# Fitting a nanobody to a Comamonas helix-turn-helix protein

Let's begin with a tyrosine. It sits on a helix, with a methionine and an arginine nearby, offering both an aromatic ring and a hydroxyl group. It belongs to our target, a helix-turn-helix protein from an unclassified Comamonas.

Here is the target: MQEKVAEKAAPTEKKTVGTPDRARIKRLVDAAAGKCHGGFRQLADVMEVHPQLISNWRNGLKTPSPEAQADLAQIAGQNALVAGLMAMIEKTDGNRKKRLQSAYRDWSAKAAANLEKMTSV

And here is our starting nanobody: EVQLVESGGGLVQAGGSLRLFCAASGFTVSDYEIAWLRQAPGKRREWVALILPDGTTSYADSVKDRFTISRDNAKNTVSLQMNSLKPEDTAIYFCARLTSGGGVLWGQGTQVTVSS

Every structure and binding effect we discuss comes from computation, not measurement. Numbering runs sequentially along each chain, without an antibody scheme, which makes our tyrosine the target's Tyr104. Each variant carries replacements in the best binder so far, which we call the template.

## Serine 58 to alanine

Seemingly, this variant's predicted affinity is about the same as the template's. In CDR2, Ser58 grazes the target's Arg105 and Ala109, while alanine rests against Arg105. The hydroxyl appears to contribute little, and we keep the template.

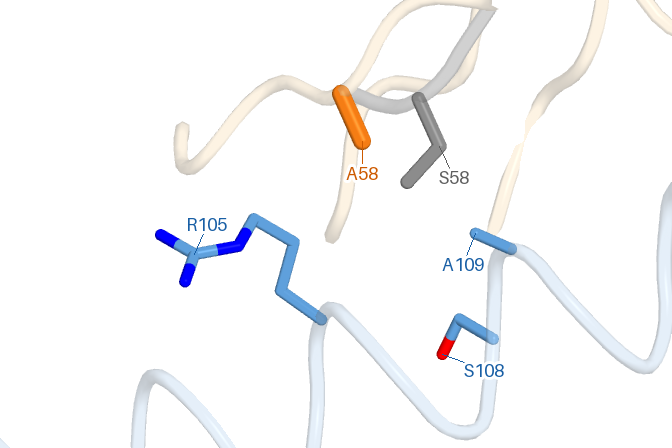
Serine 58 to alanine, with the old side chain gray, the new one orange, and target Arg105, Ser108 and Ala109 blue. Here and below, any dashes link polar atoms that lie close in one sampled model; the text counts only contacts that most of the models share.

## Aspartate 54 to phenylalanine

Per the model, this replacement probably boosts affinity greatly. Asp54, in CDR2, has no lasting partner, whereas phenylalanine reaches the target's Met86, Ile89, Glu90 and Tyr104. The likely reason is that a ring covers this largely nonpolar patch as a small charged group cannot. We carry Phe54 forward.

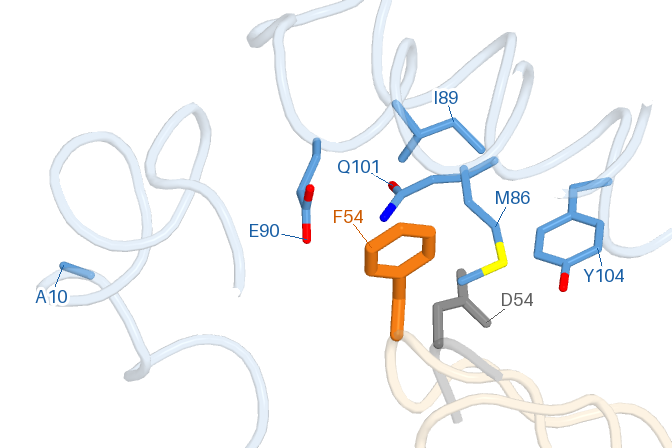
Aspartate 54 to phenylalanine, with target Met86, Ile89, Glu90 and Tyr104.

## Phenylalanine 54 to tryptophan

The computed binding outlook here is likely negative, and strongly so. Tryptophan still meets the target's Met86, Ile89 and Tyr104, but trades Glu90 for Gln101. The nanobody shifts and loses contacts elsewhere in CDR1 and CDR2, suggesting that the double ring is too bulky. Phenylalanine stays.

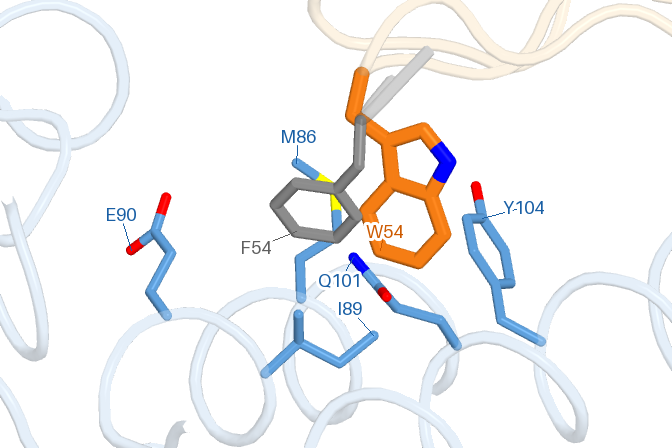
Phenylalanine 54 to tryptophan, with target Met86, Ile89, Glu90, Gln101 and Tyr104.

## Glutamate 33 to arginine and threonine 99 to phenylalanine

With these replacements, predicted affinity falls steeply. In CDR1, Glu33 hydrogen-bonds to the target's Tyr104; arginine stays against that ring but bonds to Ser108 instead. In CDR3, Thr99 skims the target, and phenylalanine finds no stable contact. Either change could be responsible, and we keep neither.

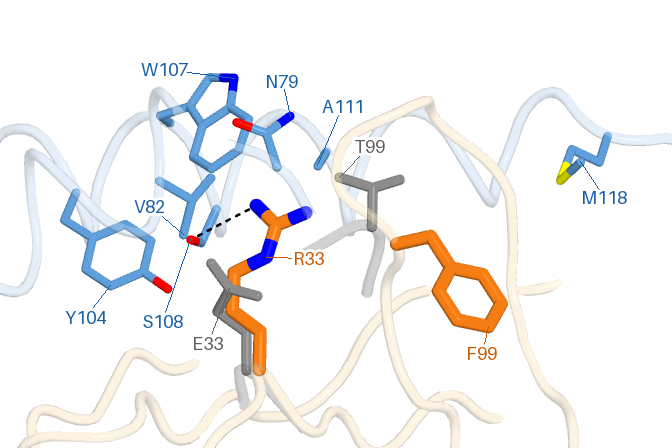
Glutamate 33 to arginine and threonine 99 to phenylalanine, with target Asn79, Tyr104, Trp107 and Ser108.

## Leucine 52 to arginine and glycine 102 to lysine

Relative to the template, modelled binding deteriorates sharply. Leu52, in CDR2, lies against the target's Tyr104 and Arg105. Arginine leaves Arg105 for Trp107 and Ser108, the nanobody moves, and its Glu33 loses hold of target Tyr104. Lys102, in CDR3, engages nothing consistently. The template stands.

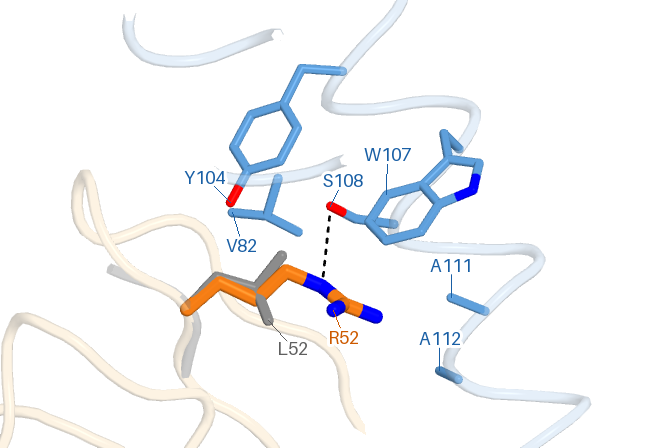
Leucine 52 to arginine, the old binder overlaid on the new pose, with target Tyr104, Trp107 and Ser108.

## Leucine 52 to arginine and threonine 99 to lysine

This variant's predicted affinity seems far lower than the template's. Arg52 makes the same contacts as before, the pose again shifts, and Glu33 again parts from the target's Tyr104. Lys99 also approaches a like charge, target Lys35. The repetition casts suspicion on arginine, although we never see it alone. We drop both replacements.

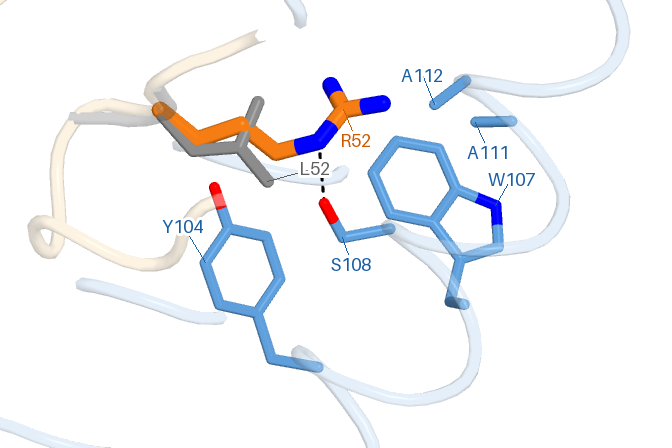
Leucine 52 to arginine, the old binder overlaid on the new pose, with target Tyr104, Trp107, Ser108 and Ala111.

## Phenylalanine 54 to aspartate and serine 100 to proline

Per the model, this pair probably lowers affinity a great deal. Aspartate retains only Tyr104 from the target patch that phenylalanine covers. In CDR3, Ser100 shares a backbone hydrogen bond with target Asn79, which disappears with proline, a residue lacking an amide hydrogen. Both losses plausibly matter, and the template is unchanged.

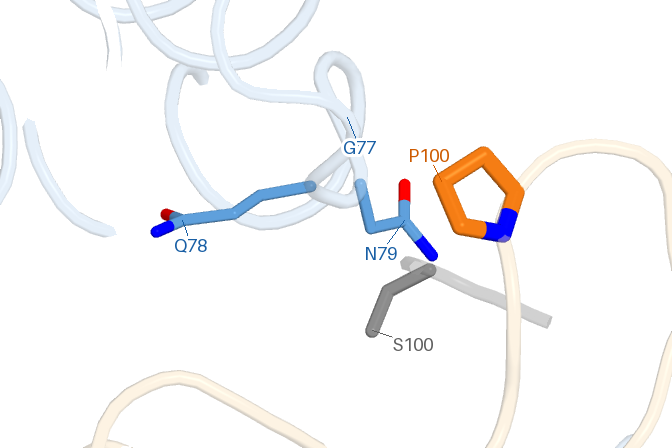
Serine 100 to proline, the old binder overlaid on the new pose, with target Gly77, Gln78 and Asn79.

## Proline 53 to leucine and glycine 103 to isoleucine

The predicted outlook for binding is likely very negative. Pro53, in CDR2, touches the target's Met86 and Tyr104, while Gly103, in CDR3, brushes target Val121. The variant cannot be placed reliably, so contacts offer no explanation. Proline and glycine often shape loops, and we retain both.

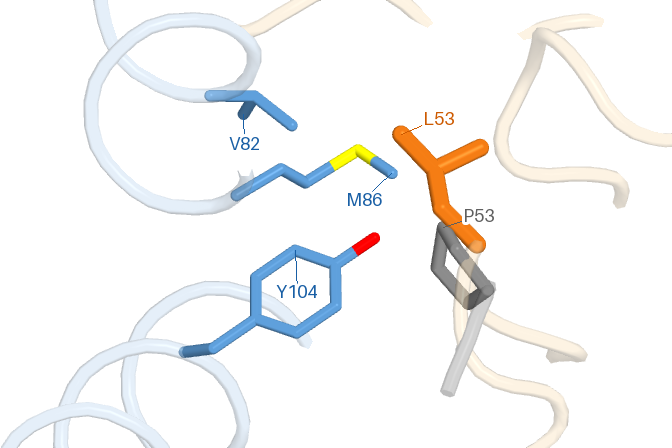
Proline 53 to leucine, with target Val82, Met86 and Tyr104.

## Leucine 52 to isoleucine and threonine 56 to asparagine

With these CDR2 replacements, computed affinity rises. Ile52 keeps the target's Tyr104 and Arg105, and Asn56 keeps Arg105. Nearby, Leu50 gains target Arg105 and Phe54 gains target Gln101, though Leu37 and Leu98 release target Leu115. The loop may settle more snugly, but the contacts single out neither change. Both enter the template.

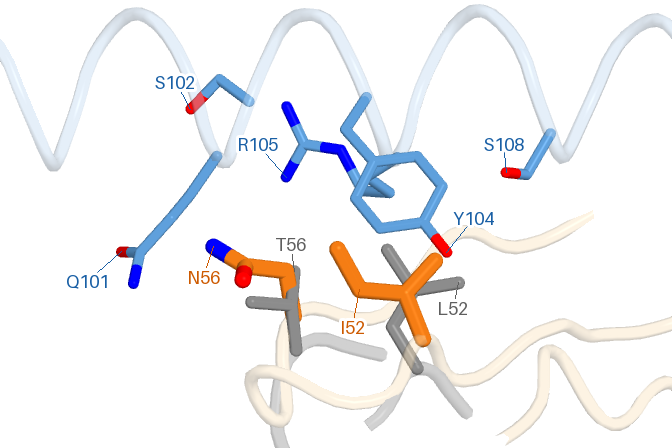
Leucine 52 to isoleucine and threonine 56 to asparagine, with target Gln101, Tyr104 and Arg105.

## Leucine 50 to asparagine

Against the new template, predicted binding deteriorates severely. Leu50, in CDR2, lies along the target's Arg105, Ser108 and Ala109. With asparagine, no trustworthy arrangement emerges. We can only infer that a polar amide substitutes poorly for nonpolar packing on this helix. Leucine stays.

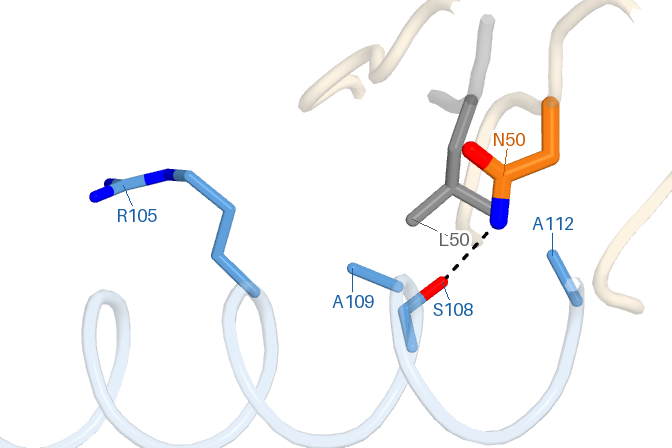
Leucine 50 to asparagine, with target Arg105, Ser108, Ala109 and Ala112.

## Glutamate 33 to aspartate and serine 100 to glycine

Seemingly, this variant's modelled affinity is higher than the template's. Aspartate, one carbon shorter, preserves the hydrogen bond to the target's Tyr104 and adds one to Ser108. Position 100 now only grazes the target, as either serine or glycine. The added bond is an attractive explanation, but the effects aren't separated. We carry both forward.

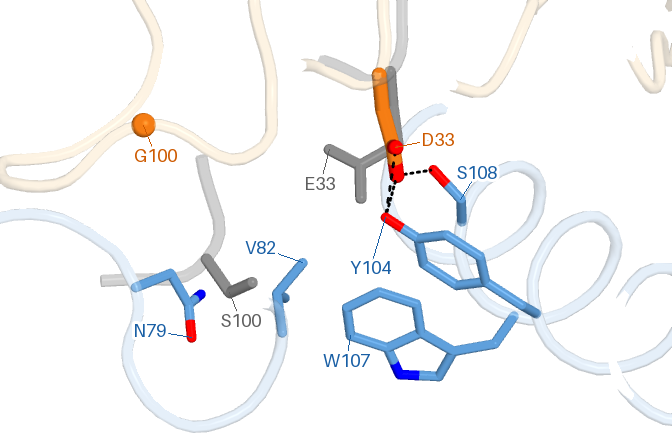
Glutamate 33 to aspartate and serine 100 to glycine, with target Asn79, Val82, Tyr104 and Ser108.

## Aspartate 33 to isoleucine and serine 58 to aspartate

According to the model, these replacements probably lower affinity. Isoleucine touches the target's Tyr104, Trp107 and Ser108, but its side chain cannot hydrogen-bond. Asp58 remains against target Arg105 while sitting near the negative charge of target Asp106. Lost bonds and repulsion may both contribute, and we keep neither change.

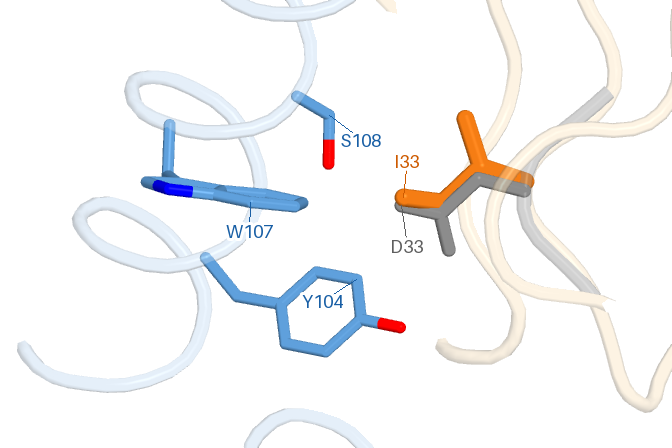
Aspartate 33 to isoleucine, with target Tyr104, Trp107 and Ser108.

## Threonine 57 to glycine and leucine 98 to alanine

Here the computed binding outlook is likely negative. Position 57 skims the target's Arg105 either way, while position 98, in CDR3, switches from target Ala112 to Leu115. CDR3 gains backbone hydrogen bonds, yet the binder's Leu50, Phe54 and Asn56 each lose contact with a partner. Perhaps loosening CDR2 outweighs the gains. We keep the template.

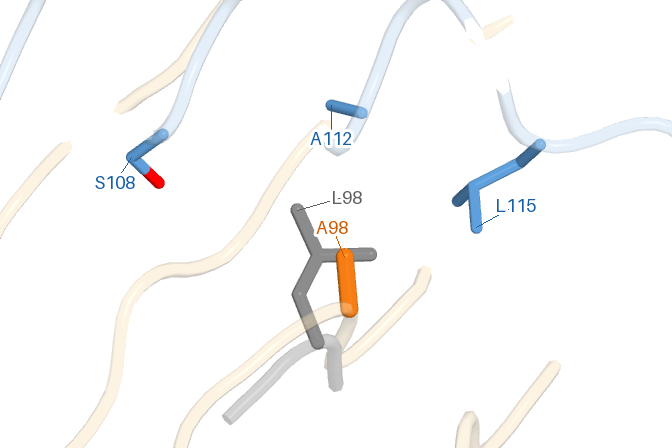
Leucine 98 to alanine, with target Ser108, Ala112 and Leu115.

## Leucine 98 to valine

With valine, predicted affinity stays about where it was. It adds the target's Ala111 and Leu115 to leucine's contact with Ala112, while contacts elsewhere come and go. Touching more residues need not mean tighter binding, and leucine remains.

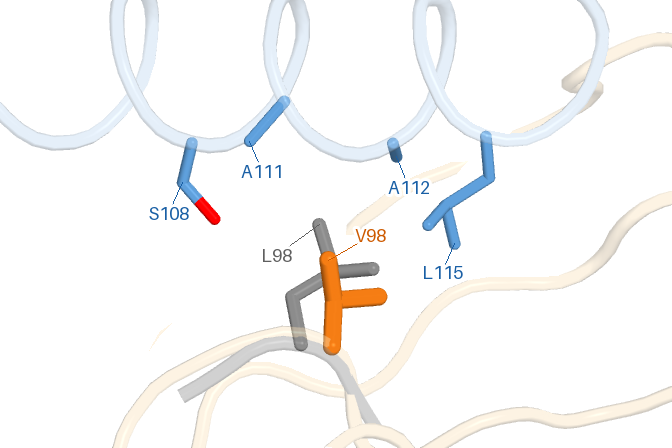
Leucine 98 to valine, with target Ala111, Ala112 and Leu115.

## Isoleucine 52 to tryptophan and leucine 98 to glycine

Relative to the template, computed binding deteriorates greatly. Tryptophan abandons the target's Tyr104 and Arg105 for Trp107, Ser108 and Ala111, and glycine gives up target Ala112. The nanobody repositions, and its Asp33 loses its hydrogen bonds. This echoes the arginine variants and suggests crowding at 52, though glycine may share the blame. Neither goes forward.

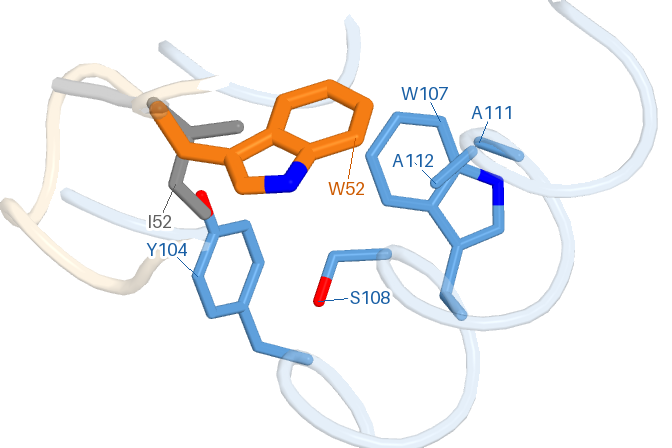
Isoleucine 52 to tryptophan, the old binder overlaid on the new pose, with target Tyr104, Trp107, Ser108 and Ala111.

## Aspartate 31 to arginine and leucine 98 to tyrosine

This variant's predicted affinity appears far below the template's. Asp31, in CDR1, forms a salt bridge with the target's Arg27; arginine instead puts positive charge near both that residue and target Lys15. Tyr98 spreads along the helix and hydrogen-bonds to target Ser108, but the pose shifts. Repulsion, bulk or both could explain it, and we discard the pair.

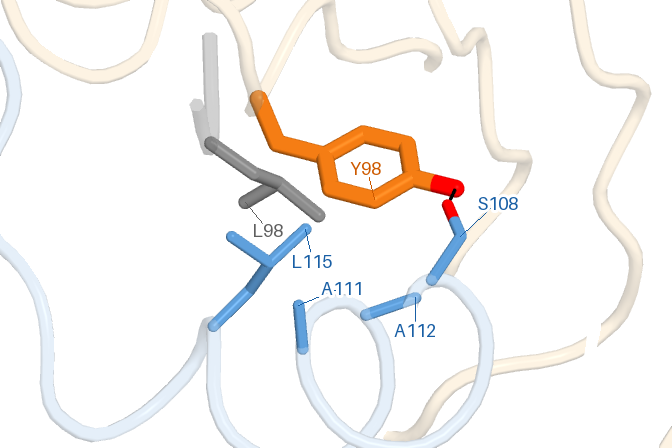
Leucine 98 to tyrosine, with target Ser108, Ala111, Ala112 and Leu115.

## What this target wants

Our best design combines glutamate 33 to aspartate, leucine 52 to isoleucine, aspartate 54 to phenylalanine, threonine 56 to asparagine and serine 100 to glycine. It is predicted to bind far better than the start, with a confidently modelled interface.

Here is its sequence: EVQLVESGGGLVQAGGSLRLFCAASGFTVSDYDIAWLRQAPGKRREWVALIIPFGNTSYADSVKDRFTISRDNAKNTVSLQMNSLKPEDTAIYFCARLTGGGGVLWGQGTQVTVSS

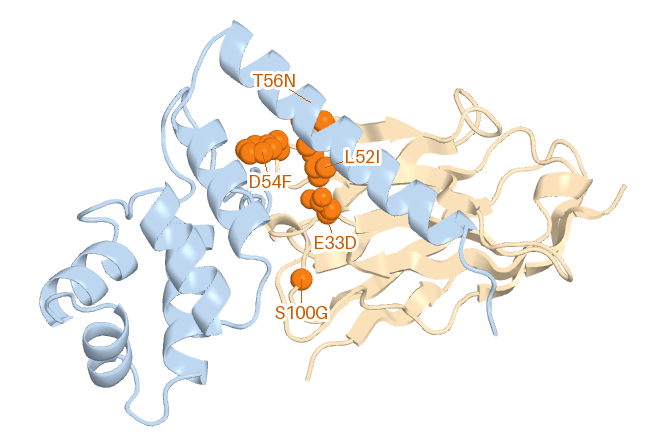
The whole final complex, with the target pale blue, the binder pale orange and side chains that differ from the start as orange spheres.

So what do the predictions favor? Most clearly, they favor phenylalanine at binder position 54, covering the target's Met86, Ile89 and Tyr104; aspartate and tryptophan both fare far worse. Around it, they favor compact nonpolar residues, Leu50, Ile52 and Pro53, with Asn56 beside the target's Arg105.

In CDR1 they favor acids: Asp31 facing target Arg27, and Asp33 bonding to the hydroxyls of target Tyr104 and Ser108, although that evidence comes from paired replacements. Farther along the target helix, the binder's Trp47, Val104 and Trp106 supply nonpolar contacts, and position 98 accepts leucine or valine about equally.

The predictions argue against a polar amide at 50 and, more tentatively, against positive charge at 31 or 33 and large side chains at 52 or 98. Above all, they favor filling unused surface while leaving the nanobody seated where it is.